The target was the DUF5071 domain-containing protein.

Target sequence: MDIRELIPKHKKDFESIEKLKTLDLEELKLILPELLEWLQDMNWPIAREIQTILLHFPEDLTPHIRRIFRTSDGEWKYWILYSLLTDLPKHILIDLKPDLERINNYPTEDEKSSDLKYIVEDLLQRLE

Starting minibinder sequence: MKEYTIPIDEDERLNIRVWKDGDRDRYTATIAKNGEDPDLADPDNKYILTKKQFEKLLKIAEAGLQIELNGDFADVL

The predicted pose of the binder on its target:
């Protein structure tokens, strides 16, 4: 089976979600970036389910989260911070501390426009 | 507390509410039937909004416009 056929095709593709739940880590690693694109707005019907799947493998998410932080998509960053990072285990969140500090101290224009400061401050306080 | 409404159709409206959380504001939208209070406890009809999403909807409300939901509120945002 081609794992890429299981990437959700629309915001209500719960059939793909049920099939994704049967995959192991080595299979899911191949499509982590595509799954993270479904967290661009946590109001999307399948977004919470995808986040739950991703959180079974939190160690593998950090390189992809850093890539998102390097985009200019402040709204995607908002949902990653507000939802995904808030649910990460502390020992994984610590690895992202330099990225959180960069956003807090040197926000890009999209990060200012999407008003990320309060979320970043809350996350940094958890690590103190 | 501030509230705004945007008509959807003859049956429903979007209720937008600004909440205070300490020194910051938080924003929600709720789909409600016309003539009824919004059910703020129903998670199926309540959406958390970013500040940008709220500002977009506020401009629609201030302009007196309607919003079309094609069965999926997320398509509006």
């Amino acid at each position: 089976m081609d794992i890429r056929e299981l990437i959700p095709k629309h915001k209500k593709d719960f059939e793909s979600i049920e099939k994704l739940k049967t995959l192991d880590l080595e299979e899911l690693k191949l499509i982590l970036p595509e799954l993270l694109e479904w967290l661009q707005d946590m109001n999307w019907p399948i977004a919470r389910e995808i986040q739950t799947i991703l959180l079974h493998f939190p160690e593998d998410l950090t390189p992809h989260i850093r890539r998102i932080f390097r985009t200019s998509d402040g709204e995607w960053k908002y949902w990653i911070l507000y939802s995904l990072l808030t649910d990460l285990p502390k020992h994984i969140l610590i690895d992202l501390k330099p990225d959180l500090e960069r956003i807090n101290n040197y926000p890009t224009e999209d990060e200012k426009s999407s008003d990320l400061k309060y979320i970043v401050e809350d996350l940094l306080q958890r690590l103190e | 507390m501030k509230e705004y409404t945007i008509p959807i159709d003859e049956d429903e409206r979007l209720n937008i509410r600004v909440w205070k959380d300490g020194d910051r504001d938080r924003y929600t939208a709720t789909i409600a039937k016309n003539g009824e209070d919004p059910d703020l406890a129903d998670p199926d009809n309540k959406y958390i909004l970013t500040k940008k999403q709220f500002e977009k909807l506020l401009k629609i409300a201030e302009a007196g416009l309607q919003i079309e939901l094609n069965g999926d509120f997320a398509d509006v945002l």

All structures and binding effects described here were predicted by computation, and none was measured in a laboratory.

## Variant 1: Gln53Ile

Gln53, in the binder's first helix, formed a hydrogen bond with target Asp41. Engineered into the starting sequence, the first parent, Gln53Ile loosened predicted binding. The isoleucine only grazed target Glu75, and its inability to hydrogen-bond through its side chain probably explained the loss.

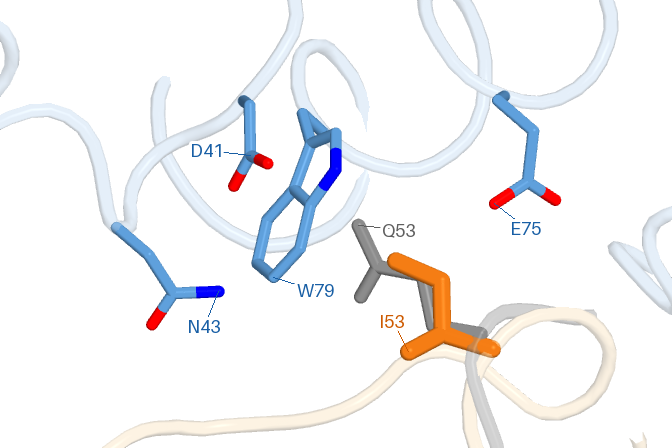
Gln53Ile near target Asp41, Asn43, Glu75 and Trp79, with the old side chain gray, the new one orange and target residues blue. Each close-up shows one of several predicted models, with close polar atoms joined by dashes; a bond that most other predictions lack is treated as absent in the text.

## Variant 2: Gln53Glu

Gln53Glu replaced the amide that bonded to target Asp41 with a carboxylate of similar shape. Our calculations indicated that it strongly disfavored complex formation. No reliable bound structure emerged. Glutamate ordinarily cannot donate a hydrogen bond, and its charge was likely repelled by target Asp41 and Glu75.

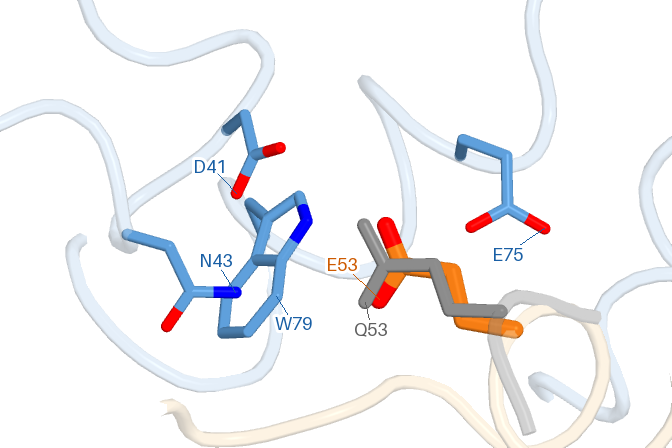
Gln53Glu with target Asp41, Asn43, Glu75 and Trp79.

## Variant 3: Thr50Arg

Binder loop residue Thr50 lay against target Glu75, Tyr78 and Trp79 and hydrogen-bonded to the glutamate. In the model, Thr50Arg appeared detrimental to binding. Arginine kept the packing, formed a salt bridge with target Glu75 and bonded to the backbone of target Ser114, but binder Lys52 lost its hold on target Glu75 and Ser113. Accommodating the long side chain may have cost more than its new contacts returned.

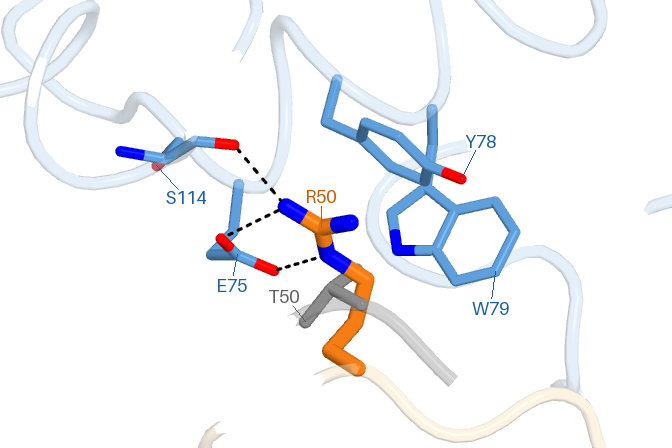
Thr50Arg among target Glu75, Tyr78, Trp79 and Ser114.

## Variant 4: Leu49Phe

Leu49, in the same binder loop, made only glancing contact with target Tyr78. The binder with Leu49Phe was predicted to underperform the parent sequence. The ring brushed target Asn43, Tyr78 and Trp79 without settling against any, suggesting that aromatic bulk fitted poorly here.

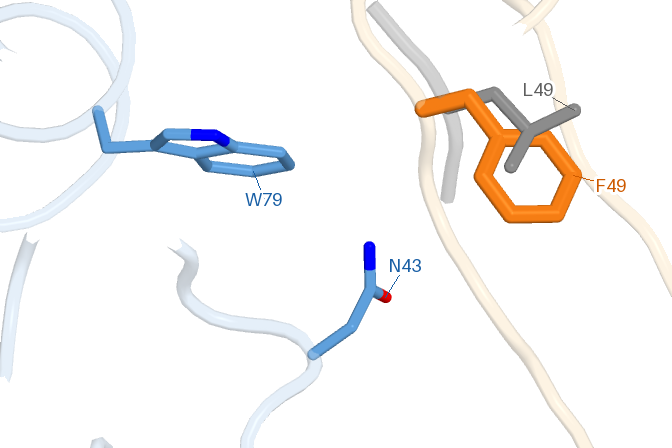
Leu49Phe beside target Asn43 and Trp79.

## Variant 5: Lys52Arg

Lys52, in the binder's first helix, rested against target Glu75 and Ser113 and hydrogen-bonded to the serine. Introduced into the parent sequence, Lys52Arg weakened computed binding. Arginine retained the contact with target Glu75 but lost Ser113. Since the charge was unchanged, the reach and compact tip of lysine probably mattered.

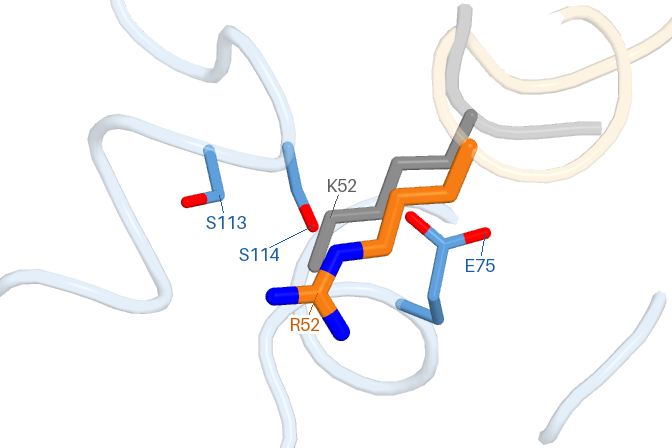
Lys52Arg with target Glu75, Ser113 and Ser114.

## Variant 6: Thr50His

Thr50His put an imidazole ring where the binder's threonine had bonded to target Glu75 and nestled against target Tyr78 and Trp79. Our calculations indicated that complex formation became much less favorable. The binder could not be placed with confidence. As with arginine, a larger side chain may have been ill suited to a snug site.

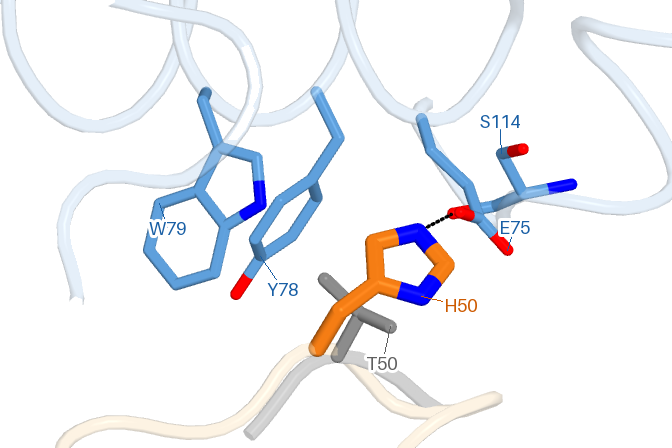
Thr50His among target Glu75, Tyr78, Trp79 and Ser114.

## Variant 7: Gln53Asn

Gln53Asn kept the binder amide that bonded to target Asp41 but shortened its side chain by one methylene. The mutation appeared highly detrimental to predicted binding, and no dependable pose was found. An amide alone seemed insufficient, perhaps because reaching the aspartate required the length of glutamine.

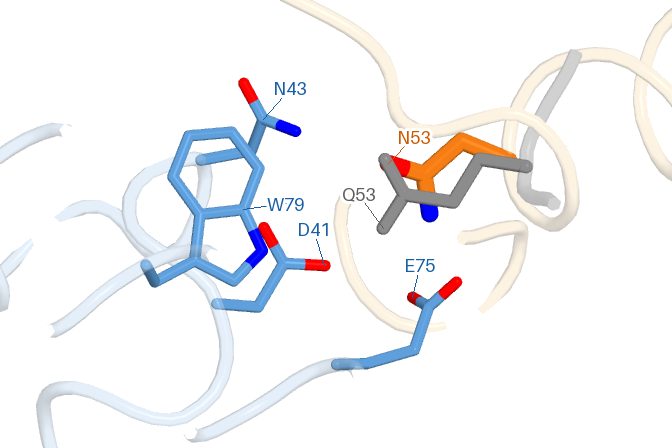
Gln53Asn near target Asp41, Asn43, Glu75 and Trp79.

## Variant 8: Asp72Ser

Asp72, in the binder's C-terminal loop, leaned against target Lys12. The binder with Asp72Ser roughly matched the parent sequence in the calculations, and the mutation was not retained. Serine lightly touched target Lys12 and Pro45, so the carboxylate apparently contributed little in this background.

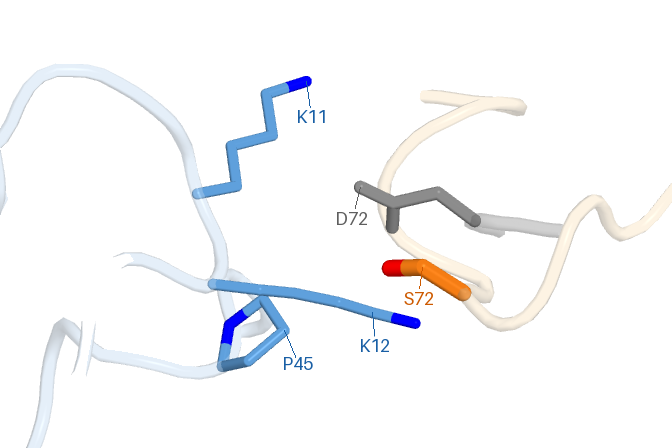
Asp72Ser with target Lys11, Lys12 and Pro45.

## Variant 9: Gln53Phe

Gln53Phe exchanged the binder's hydrogen-bonding partner for target Asp41 for an aromatic ring. Built into the parent sequence, it loosened modelled binding. Phenylalanine found no lasting contact with the target. None of the replacements reproduced the hydrogen bond of glutamine, although the contacts did not explain why the nonpolar ones did less harm than asparagine.

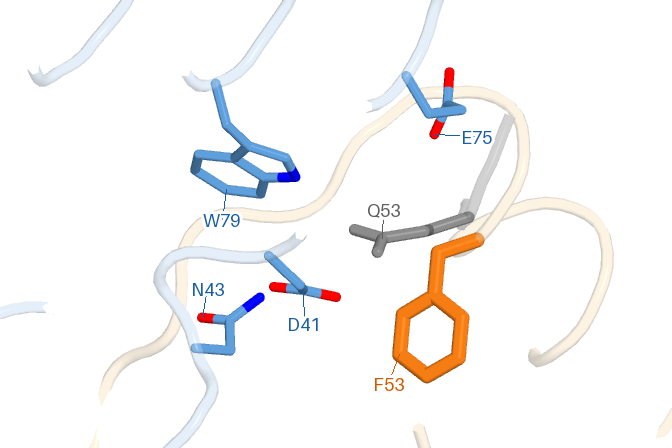
Gln53Phe with target Asp41, Asn43, Glu75 and Trp79.

## Variant 10: Lys51Glu

Lys51, in the binder's first helix, was in marginal contact with target Asp115. Our calculations indicated that Lys51Glu greatly disfavored association. No trustworthy arrangement of the complex resulted. Reversing the charge plausibly turned attraction to the aspartate into repulsion, which can act without close packing.

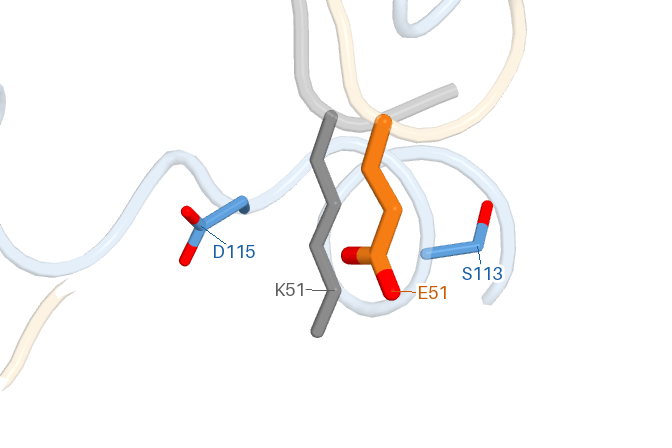
Lys51Glu beside target Ser113 and Asp115.

## Variant 11: Ala74Ser

Ala74, in the binder's C-terminal loop, sat against target Trp44. Ala74Ser appeared beneficial to computed binding and became part of the parent sequence. Serine rested on the same tryptophan, so the contacts offered no clear explanation. A small polar residue may have suited a site that also bordered target Lys11 and Asn43.

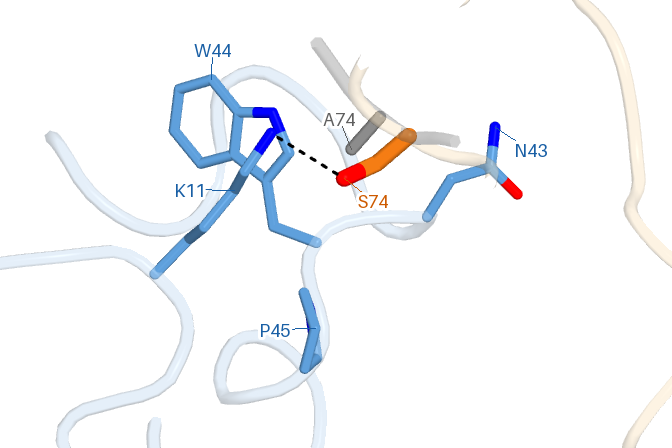
Ala74Ser among target Lys11, Asn43, Trp44 and Pro45.

## Variant 12: Ile48Pro

Ile48, in the binder's fourth strand, contacted target Trp79 and Tyr82 while its backbone hydrogen-bonded to target Asn43. The binder with Ile48Pro was predicted to outbind the parent sequence, and the mutation was carried forward with Ala74Ser. Proline preserved these contacts, and binder Asp72 gained a salt bridge with target Lys12. The ring may have held the backbone in a favorable conformation while still presenting a nonpolar face to the aromatic residues.

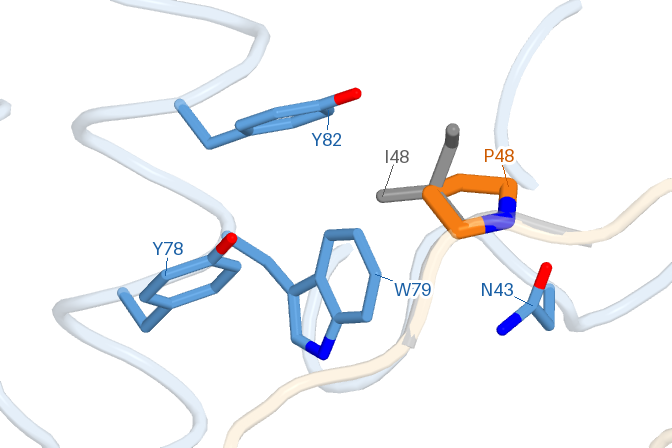
Ile48Pro with target Asn43, Tyr78, Trp79 and Tyr82.

## Variant 13: Gly71Leu

Binder loop residue Gly71 only skimmed target Lys12. Engineered into the new parent sequence, Gly71Leu reduced predicted affinity. The backbones of binder Leu71 and Ser74 gained hydrogen bonds to target Lys12 and Lys11, respectively, but packing was lost between binder Asp72 and target Pro45 and between binder Ser74 and target Asn43. The loop probably needed the conformational freedom of glycine to sit well.

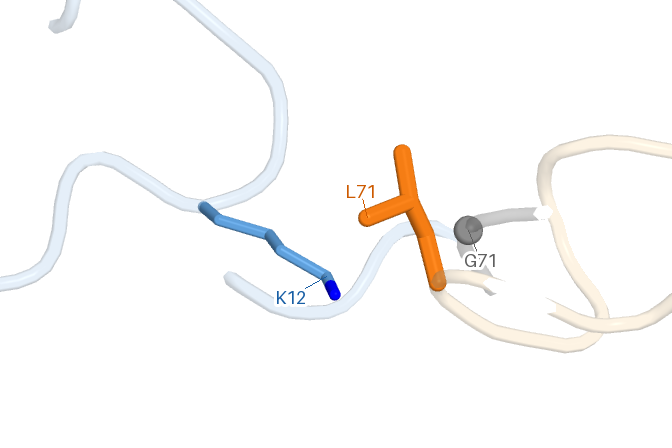
Gly71Leu next to target Lys12.

## Variant 14: Leu77Thr

Leu77, the binder's C-terminal residue, lay against target Asn43. Our calculations indicated that Leu77Thr sharply disfavored complex formation. The bound geometry was too uncertain to assign contacts. Threonine, being shorter, polar and branched near the backbone, presumably could not supply the packing of leucine.

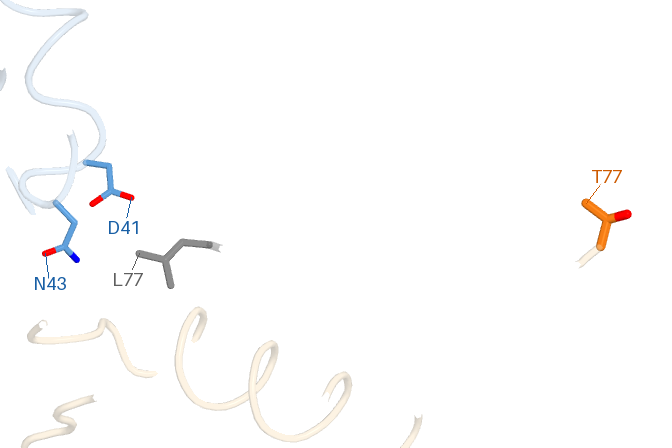
Leu77Thr laid onto the pose of its parent, with target Asp41 and Asn43.

## Variant 15: Leu77Ala

Leu77Ala trimmed the binder side chain that covered target Asn43 to a methyl group. It appeared unfavorable for binding in the model. Alanine scarcely reached target Asp41. Binder Phe73 came to rest on target Asn43, while binder Ser74 and Asp72 lost their packing against target Asn43 and Pro45, respectively. Leucine thus seemed to help position the whole loop, though why threonine cost more than alanine remained unclear.

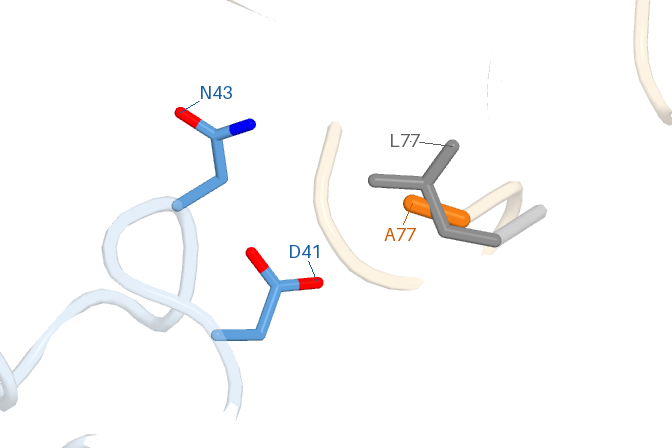
Leu77Ala near target Asp41 and Asn43.

## Variant 16: Asp23Lys

Asp23, in the loop before the binder's third strand, rested on target Tyr118. The binder with Asp23Lys outbound the parent sequence in the calculations, and the mutation joined Ile48Pro and Ala74Ser. Lysine contacted the same tyrosine without forming a new salt bridge. The gain may have come from longer-range electrostatics, since that target helix also carried Glu121 and Asp122.

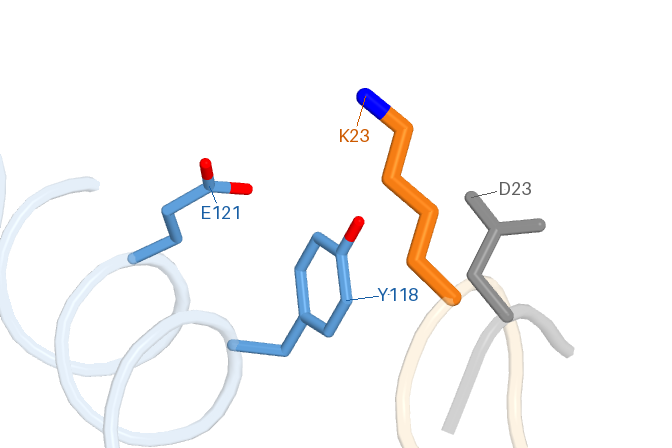
Asp23Lys with target Tyr118 and Glu121.

## Variant 17: Leu49Trp

Binder Leu49 now lightly touched target Asn43, Tyr78 and Trp79. Placed in the parent sequence, Leu49Trp severely weakened predicted binding. Tryptophan hydrogen-bonded to target Asn43, and the backbones of binder Pro48 and Ser74 gained bonds to target Tyr78 and Lys11, respectively. However, binder Lys23 left target Tyr118, and binder Arg24 lost both its packing against target Ile119 and its salt bridge with target Asp122. The large ring likely shifted the binder away from that helix.

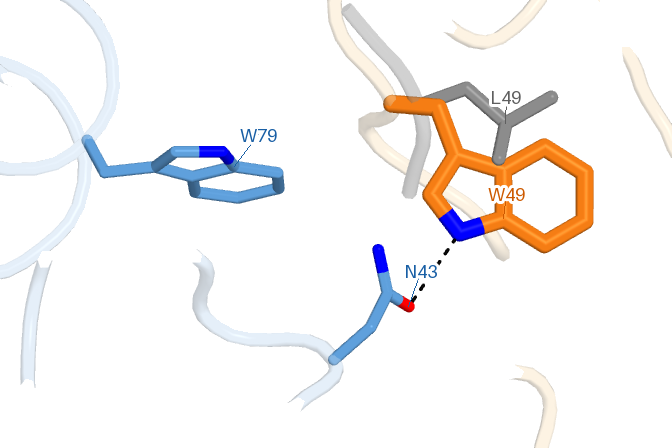
Leu49Trp beside target Asn43 and Trp79.

## Variant 18: Lys51Tyr

In the current parent sequence, binder Lys51 lay directly against target Asp115. Our calculations indicated that Lys51Tyr strongly disfavored the complex, for which no convincing pose was obtained. Because a neutral replacement was damaging as well as an acidic one, the positive charge was probably important, although the bulk of tyrosine may have contributed.

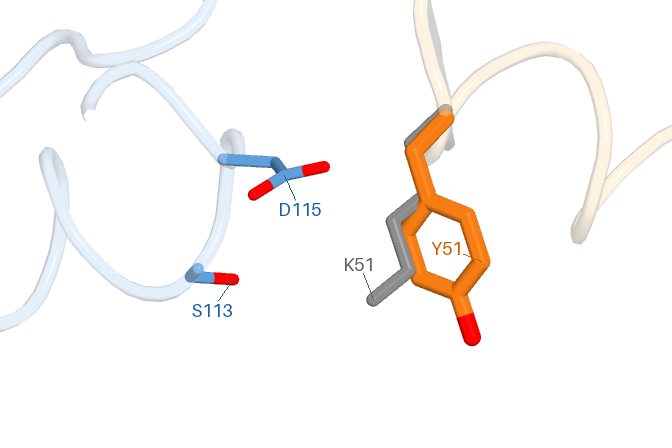
Lys51Tyr laid onto the pose of its parent, with target Ser113 and Asp115.

## Variant 19: Glu12Tyr

Glu12, in the binder's second strand, had no persistent contact with the target. Glu12Tyr appeared essentially inconsequential for predicted binding and was not kept. Tyrosine likewise found no steady partner, consistent with a position outside the interface.

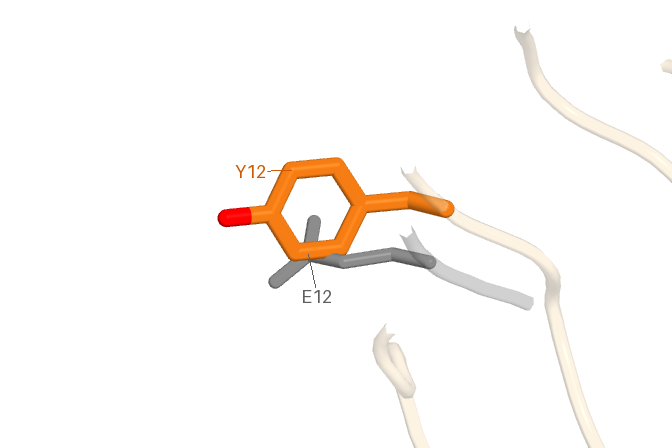
Glu12Tyr, with no target residue close enough to be drawn.

## What the target favored

The best design combined Asp23Lys/Ile48Pro/Ala74Ser. It ranked far above the starting sequence in the predictions, and its interface was modelled with confidence.

Final minibinder sequence: MKEYTIPIDEDERLNIRVWKDGKRDRYTATIAKNGEDPDLADPDNKYPLTKKQFEKLLKIAEAGLQIELNGDFSDVL

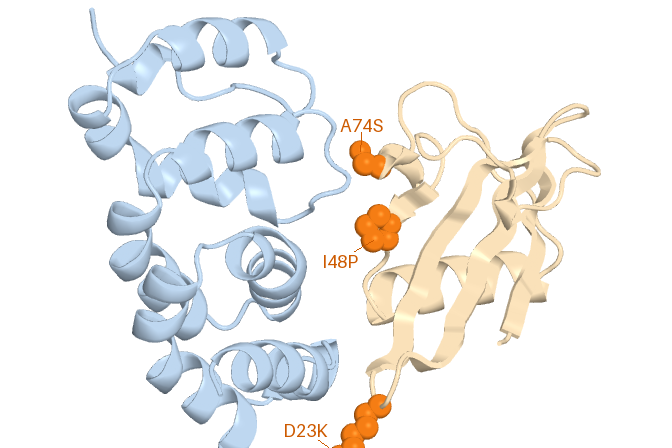
The whole final complex, with the target pale blue, the binder pale orange and the side chains of Asp23Lys/Ile48Pro/Ala74Ser as orange spheres.

At the center of the interface, the predictions favored compact residues against the target's aromatic side chains: binder Pro48 on Trp79 and Tyr82, and binder Thr50 on Tyr78 and Trp79, with a hydrogen bond to target Glu75. Binder Tyr47 and the Pro48 backbone engaged target Asn43. The adjoining polar contacts seemed to depend on exact length and chemistry, with binder Gln53 bonded to target Asp41 and binder Lys52 to target Ser113.

On either side, the models favored complementary charge. Binder Lys51 met target Asp115, binder Lys23 and Arg24 lay on target Tyr118, and the arginine also reached target Ile119 and Asp122. In the binder's C-terminal loop, Asp72 paired with target Lys11 and Lys12 and Asp75 with target Lys11, although serine had been tolerated at position 72 in the starting sequence. That loop fared best with glycine at 71, serine at 74 against target Trp44 and Asn43, and leucine at 77 over target Asn43. In the final model, binder Ser74 also hydrogen-bonded to target Lys11.

The predictions argued against acidic residues at binder positions 51 and 53, aromatic rings at 49, 51 and 53, larger side chains at 50 and 71, and shorter ones at 53 and 77. They also disfavored mutations that added hydrogen bonds or a salt bridge at the expense of established contacts elsewhere.